Reading a minibinder's interface with a Paenibacillus protein

The target is an endospore appendages core domain-containing protein from Paenibacillus, possibly just one domain of it. The binding site is a surface of beta strands and adjoining loops.

Target sequence: MSGCSCNKGSKDDCCFTCCKEEHMVQDKICSSFVIATGTAARTIFTSVGVDARNFFASGTITYGDGTGTISVQFLLGTTLSGPAILVDPGSTLSFTKTNFNSIQITAASATAETPAQGELCLTPRYRV

Starting binder, 63 residues: NEISEKTIREFEKDGNRIRLIEYKFKIDEKGSYLIARIYIIFKKDKDTGEITIELYLIKEYKN

In silico complex, binder last:
């Protein structure tokens, strides 16, 4: 059933409660990360048993303390899902993303003395 | 289908914190239902202590 399209570009006629969403399970998940080496990508999120083509999430990656940029890469299996996104220390990446089942961060300038520190929060949605 | 029930449990297994979210959906008038279980595992690397969030979705049809 679709008699309602409440999203983009509409402020007044939004009918979120009347929109028929499929049975989407969602829960906010947050975890900090600390990356102390710059030589390998670090996986901070992965999903298993979820059809990634029907999985999407919104969220933030906050880069707190560190030196240099971090590179955020969404993946579907071993395939890159979109481009890498650079984030500066003190900045937050906000995302709404589909077609992925993992998130990797590379912090090329990180060392044990100056690790890259931050937080991932995401609210995944999947149809059941 | 509508959510009939949602529960959230947290526990620990093998040193990892786990959040289990269960959704129960009624799927017919005969009392059959679907249970969707989402396991969110804050998986700790035993050597570094670094956390990866692993998410598993498991569906089960009942009765």
């Amino acid at each position: 059933m679709s008699g309602c399209s409440c999203n983009k570009g509409s402020k007044d006629d939004c009918c979120f409660t009347c929109c028929k969403e499929e049975h989407m399970v969602q829960d906010k998940i947050c975890s900090s990360f600390v990356i102390a080496t710059g030589t390998a990508a670090r996986t901070i999120f992965t999903s298993v048993g979820v059809d990634a083509r029907n999985f999407f999430a919104s969220g933030t990656i906050t880069y707190g303390d560190g030196t240099g940029t971090i590179s955020v890469q969404f993946l579907l299996g071993t395939t890159l899902s979109g481009p890498a996104i650079l984030v500066d220390p003190g900045s937050t990446l906000s995302f709404t993303k589909t077609n992925f089942n993992s998130i990797q961060i590379t912090a090329a300038s990180a060392t044990a003395e100056t690790p890259a520190q931050g937080e991932l929060c995401l609210t995944p949605r999947y149809r059941v | 289908n509508e959510i009939s029930e949602k529960t959230i449990r947290e526990f620990e297994k093998d040193g990892n914190r786990i959040r289990l979210i269960e959704y129960k959906f009624k799927i017919d008038e005969k009392g059959s239902y679907l249970i969707a279980r989402i396991y969110i595992i804050f998986k700790k690397d035993k050597d570094t202590g670094e956390i990866t969030i692993e998410l598993y979705l498991i569906k089960e049809y009942k009765n």

Every structure and binding effect here is predicted; nothing has been measured. At the start, the binder's fourth strand pairs backbone to backbone with target I44, T46 and V48, while its third strand contacts target I29, S31 and Y126. Each step mutates the incumbent, the best binder so far, and is compared with it.

Q: Binder F42 packs against target I29 and S31. Is the F42L variant a stronger or weaker binder than the incumbent?

A: Far weaker, by prediction, and no reliable bound structure emerges. Leucine is still hydrophobic, so the ring's size and flat shape probably matter.

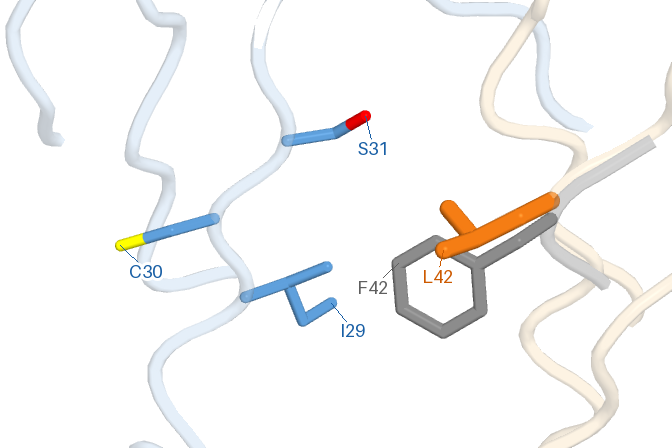
F42L near target I29, C30 and S31, with the old side chain gray, the new one orange and target residues blue. These views use one predicted model apiece and draw its polar contacts as dashes; the text goes by what most predictions agree on, which may be fewer bonds.

Q: Binder I38 touches target Y126, and F42 rests on target I29 and S31. True or false: I38M/F42G strengthens binding.

A: False; predicted binding is much weaker, and the model cannot place the binder with confidence. Glycine removes the ring that leucine failed to replace, a plausible cause, although I38M may contribute.

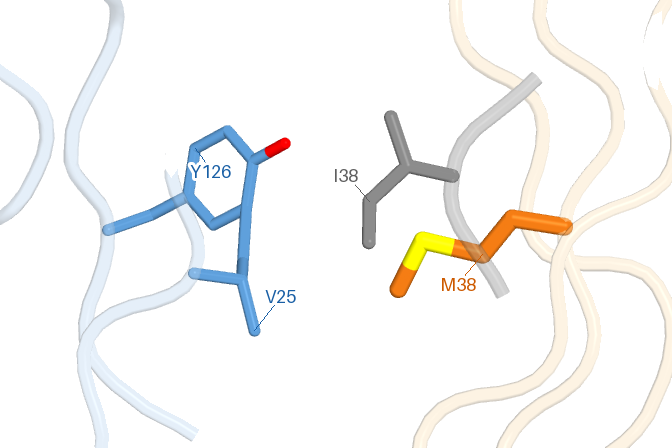
I38M, overlaid on the earlier pose, near target V25 and Y126.

Q: Binder L55 contacts target F45, S47, P124 and Y126, and binder L57 contacts target V50 and V128. Which way does L55F/L57Y move binding?

A: Neither way appreciably, in the prediction, so the incumbent stays. Binder F55 additionally reaches target I29, V50 and F55, while Y57 hydrogen-bonds to the backbone of target V48 and R127. The surface seems to accommodate aromatics, but extra contacts need not bring a gain.

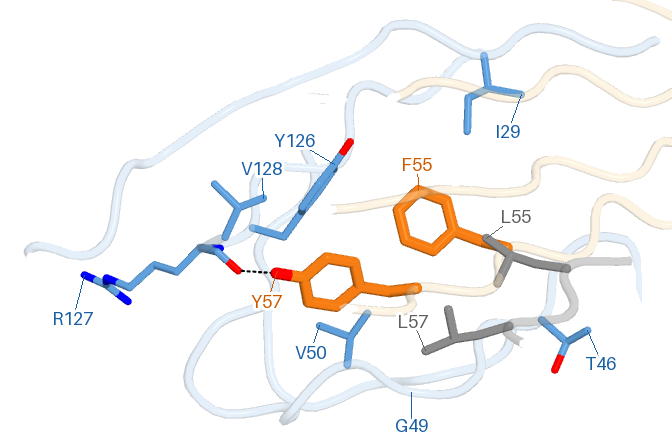
L55F/L57Y among target I29, V50, Y126, R127 and V128.

Q: Binder I51 makes a backbone hydrogen bond to target R42, and binder E54 touches target T46. A colleague thinks I51L/E54Q binds more poorly. Do you agree?

A: Yes, the prediction sides with your colleague. Binder Q54 still touches target T46, but L51 loses the hydrogen bond and only grazes target S31, S32, T43 and I44. Leucine may hold the strand less well than beta-branched isoleucine, though neither mutation is tested alone.

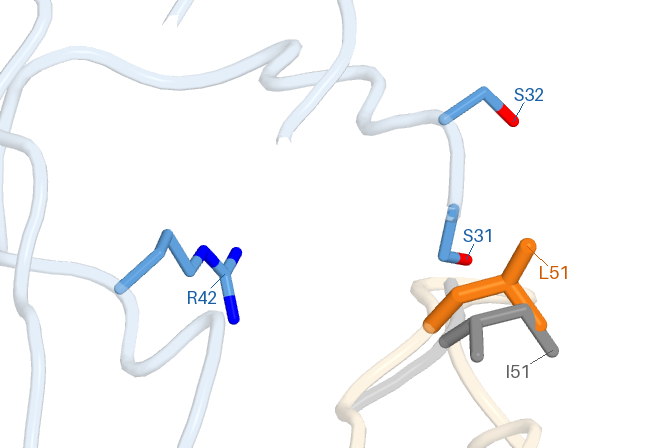
I51L near target S31, S32 and R42.

Q: Binder Y23 just brushes target V25. Does Y23R make a stronger or weaker binder?

A: Neither; it is predicted to be about on par and is not kept. The arginine packs against target V25, hydrogen-bonds to the Q26 backbone and forms a salt bridge with D27. The cost of ordering and desolvating it may offset those bonds.

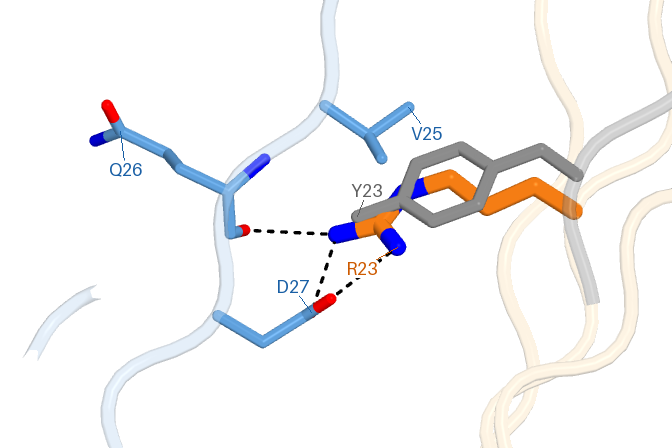
Y23R near target V25, Q26 and D27.

Q: Binder T52 hydrogen-bonds to the backbone of target T43 and packs against T43, I44 and F45. True or false: T52L strengthens binding.

A: False; modelled binding weakens. Leucine extends the packing to target T46 but has no hydroxyl to bond with T43, and binder I51 loses its bond to target R42. Polar anchoring appears more useful here than hydrophobic bulk.

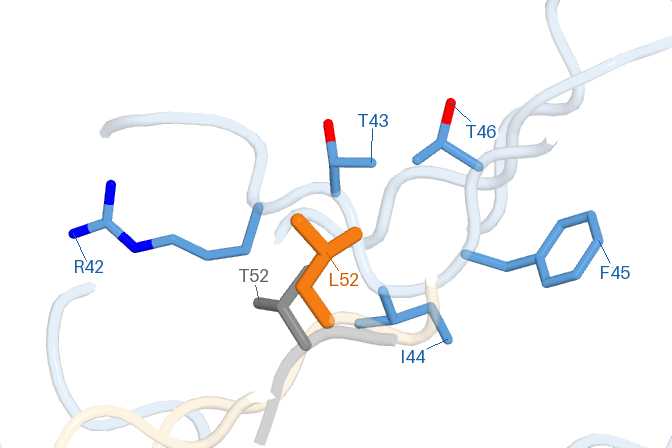
T52L along target R42 to T46.

Q: T52F replaces that same threonine, bonded to target T43, with a ring. In which direction does binding change?

A: Downward, as computed. Phenylalanine touches target I44 and T46, and the same two hydrogen bonds disappear. This supports the inference that a small, hydroxyl-bearing residue suits the position.

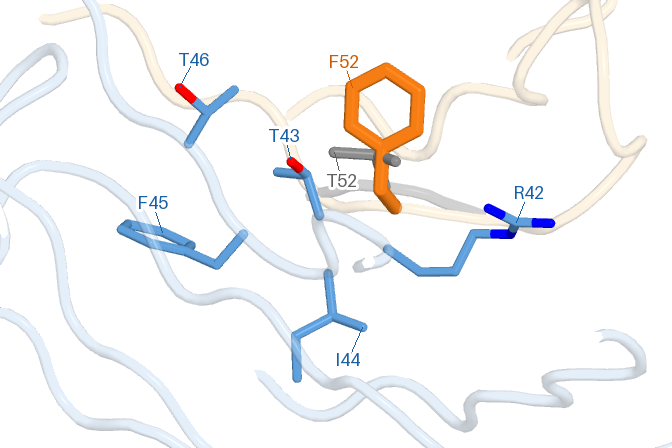
T52F along target R42 to T46.

Q: Binder I21, on the second strand, has no lasting target contact. Is a colleague right that I21M binds more poorly?

A: Yes, weaker binding is predicted. Methionine gains a contact with target D27, which does not explain the decline. Perhaps isoleucine better supports the binder's own sheet.

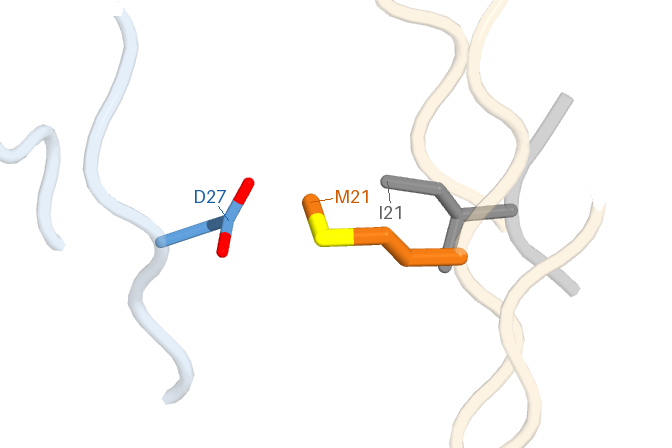
I21M near target D27.

Q: Binder I38 packs against target Y126. Is the I38T variant stronger or weaker than the incumbent?

A: Stronger, by prediction, and it becomes the incumbent. Threonine hydrogen-bonds to target Y126, probably suiting the tyrosine's polar tip while keeping a strand-friendly branched shape. Elsewhere, binder K6 bonds to the target Q26 backbone, and binder Y23 and A36 replace F25 and L34 against target V128.

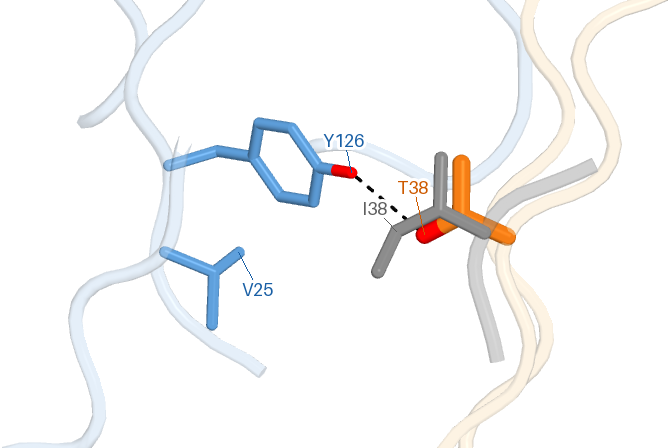
I38T near target V25 and Y126.

Q: Binder I3, in a loop, touches target H23. True or false: I3L strengthens binding.

A: False; predicted binding is essentially unchanged, and I3 stays. Leucine makes no persistent contact, suggesting that this peripheral touch is worth little.

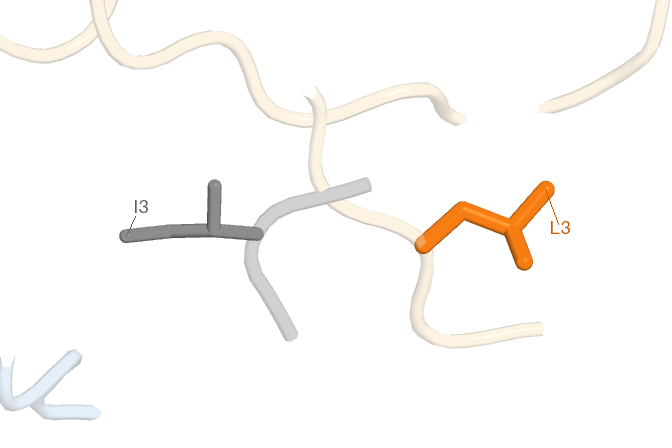
I3L, with the old binder overlaid on the new pose and no target residue close enough to draw.

Q: Binder L57 now pairs with the backbone of target V48 and packs against G49, V50 and Y126. Which way does L57E move binding?

A: Sharply downward in the prediction, leaving no trustworthy complex. A charge is probably costly on this largely nonpolar patch, where tyrosine was tolerated alongside L55F.

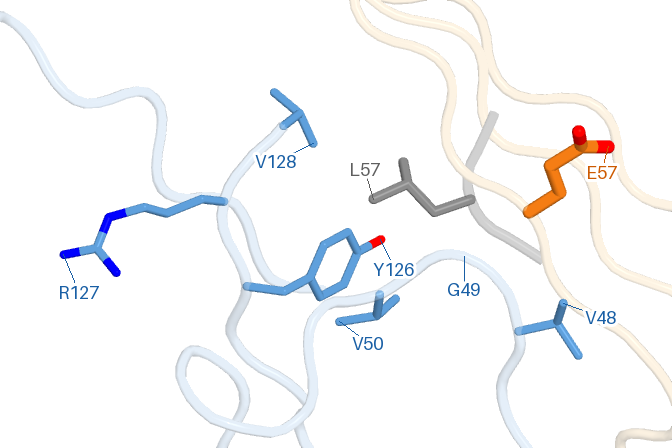
L57E, overlaid on the earlier pose, near target V48, G49, V50, Y126 and V128.

Q: Neither binder S4, on the first strand, nor D47, in a loop, keeps contact with the target. A colleague expects S4I/D47K to bind more poorly. What is your opinion?

A: The prediction agrees, by a wide margin, and yields no dependable pose. Interface contacts offer no explanation; either mutation might disturb the binder's fold.

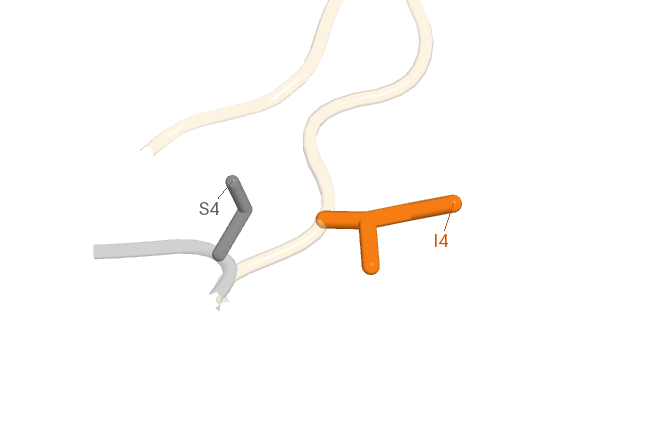
S4I, overlaid on the earlier pose, with no target residue close enough to draw.

Q: Binder E50 touches target V34 and forms a salt bridge with R42. Does E50P make a stronger or weaker binder?

A: A far weaker one, as modelled, with its placement uncertain. Proline removes the charge and lacks a backbone NH, so it likely costs both the salt bridge and regular strand geometry.

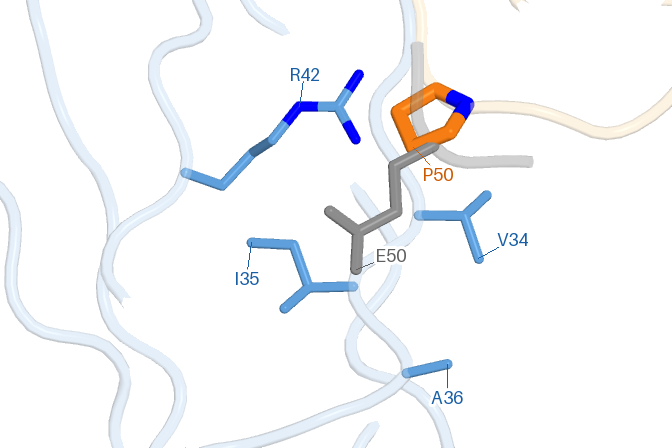
E50P near target V34, I35, A36 and R42.

Q: Binder I53 packs against target I29, S31 and F45 and pairs with the backbone of I44 and T46; binder E54 touches target T46. True or false: I53W/E54S strengthens binding.

A: False; predicted binding falls steeply and the binder shifts. Tryptophan loses the strand pairing and bonds to target S31 and S32 instead, while serine barely reaches target T43. The ring is probably too large for isoleucine's space, although E54S could share responsibility.

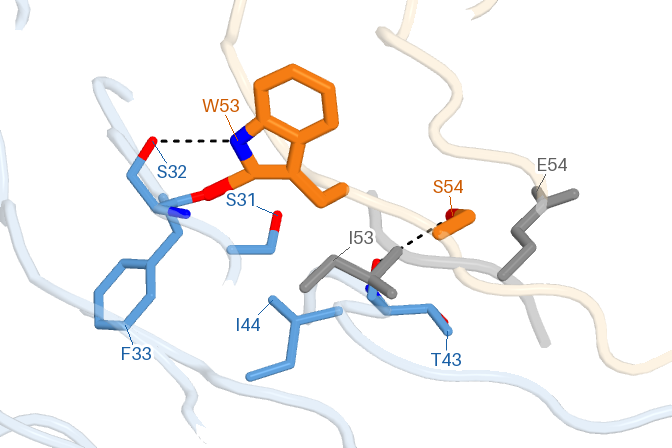
I53W/E54S near target S31, S32, F33, T43 and I44, with the old binder overlaid on the new pose.

Q: Binder S4 has no regular target contact, while Y23 now packs against target V25 and V128. In which direction does S4I/Y23R move binding?

A: Far downward, by prediction, with no convincing bound arrangement. Suspicion falls on S4I, which appears in two severe losses, whereas Y23R was neutral earlier. Still, S4I is never tested alone, and contacts supply no reason.

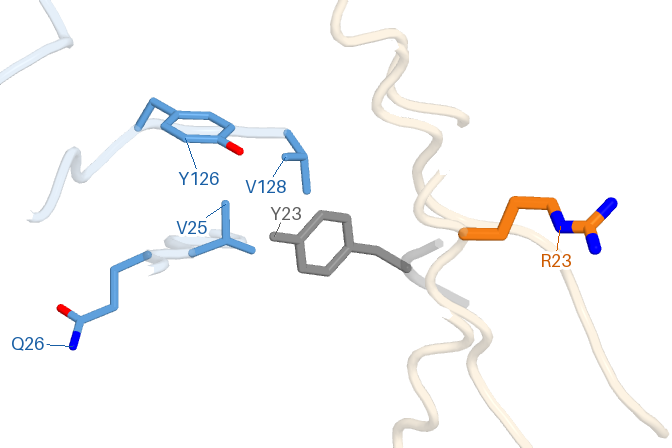
Y23R, overlaid on the earlier pose, near target V25, Q26, Y126 and V128.

Q: Binder L55 lies against target F45, S47 and P124 and pairs with the backbone of T46 and V48. Is a colleague right that L55E binds more poorly?

A: Yes, predicted binding is much poorer, and the complex cannot be modelled reliably. Leucine and phenylalanine both fit here, so burying a carboxylate among hydrophobic residues is the likely problem.

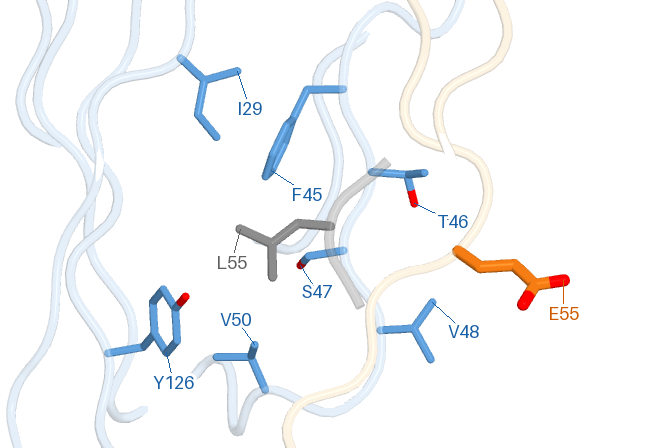
L55E, overlaid on the earlier pose, near target I29, F45, S47, V50 and Y126.

Q: Binder R9 makes no sustained target contact, and Y23 rests on target V25 and V128. Is the R9K/Y23R variant stronger or weaker than the incumbent?

A: Stronger, as predicted, and both mutations are kept. Binder K9 still has no steady contact. R23 repeats its earlier interactions with target V25, Q26 and D27 and adds a hydrogen bond to Y126, while binder F25 and L34 return to target V128. T38 may leave arginine room to reach the tyrosine, but a contribution from R9K cannot be excluded.

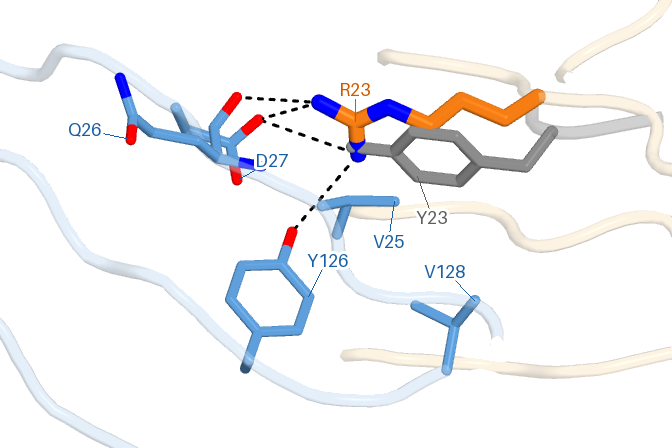
Y23R near target V25, Q26, D27, Y126 and V128.

The best design overall carries R9K/Y23R/I38T. It is predicted to bind far better than the starting binder, with a confidently modelled interface.

Final sequence: NEISEKTIKEFEKDGNRIRLIERKFKIDEKGSYLIARTYIIFKKDKDTGEITIELYLIKEYKN

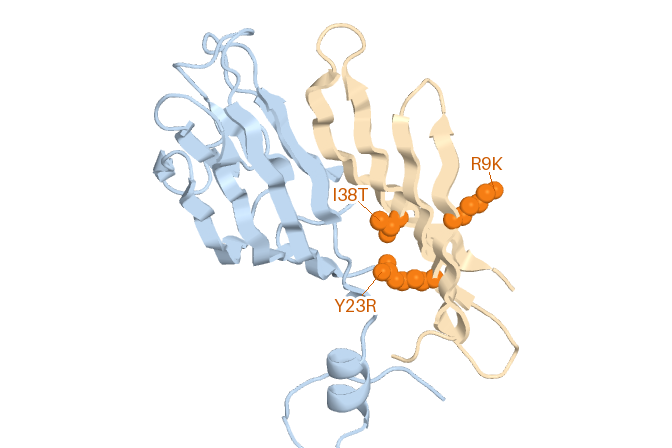
The final complex, with the target pale blue, the binder pale orange and side chains that differ from the start as orange spheres.

The predictions favor a binder that pairs its fourth strand with target I44, T46 and V48 and lays hydrophobic side chains alongside. That means phenylalanine at binder 42 and isoleucine at 53 against target I29 and S31, and leucine at 55 and 57 over target F45 and V50, where aromatics are tolerated as a pair.

Around this core they favor specific polar partners: binder E50 for target R42, T52 for the target T43 backbone, T38 for target Y126 and, in the company of K9 and T38, R23 for target D27 and Y126.

They argue against glutamate at binder 55 or 57, a smaller residue at 42, large hydrophobes at 52, proline at 50 and methionine at 21. Tryptophan at 53, leucine at 51 and isoleucine at 4 also look best avoided, though each is seen only with a second mutation.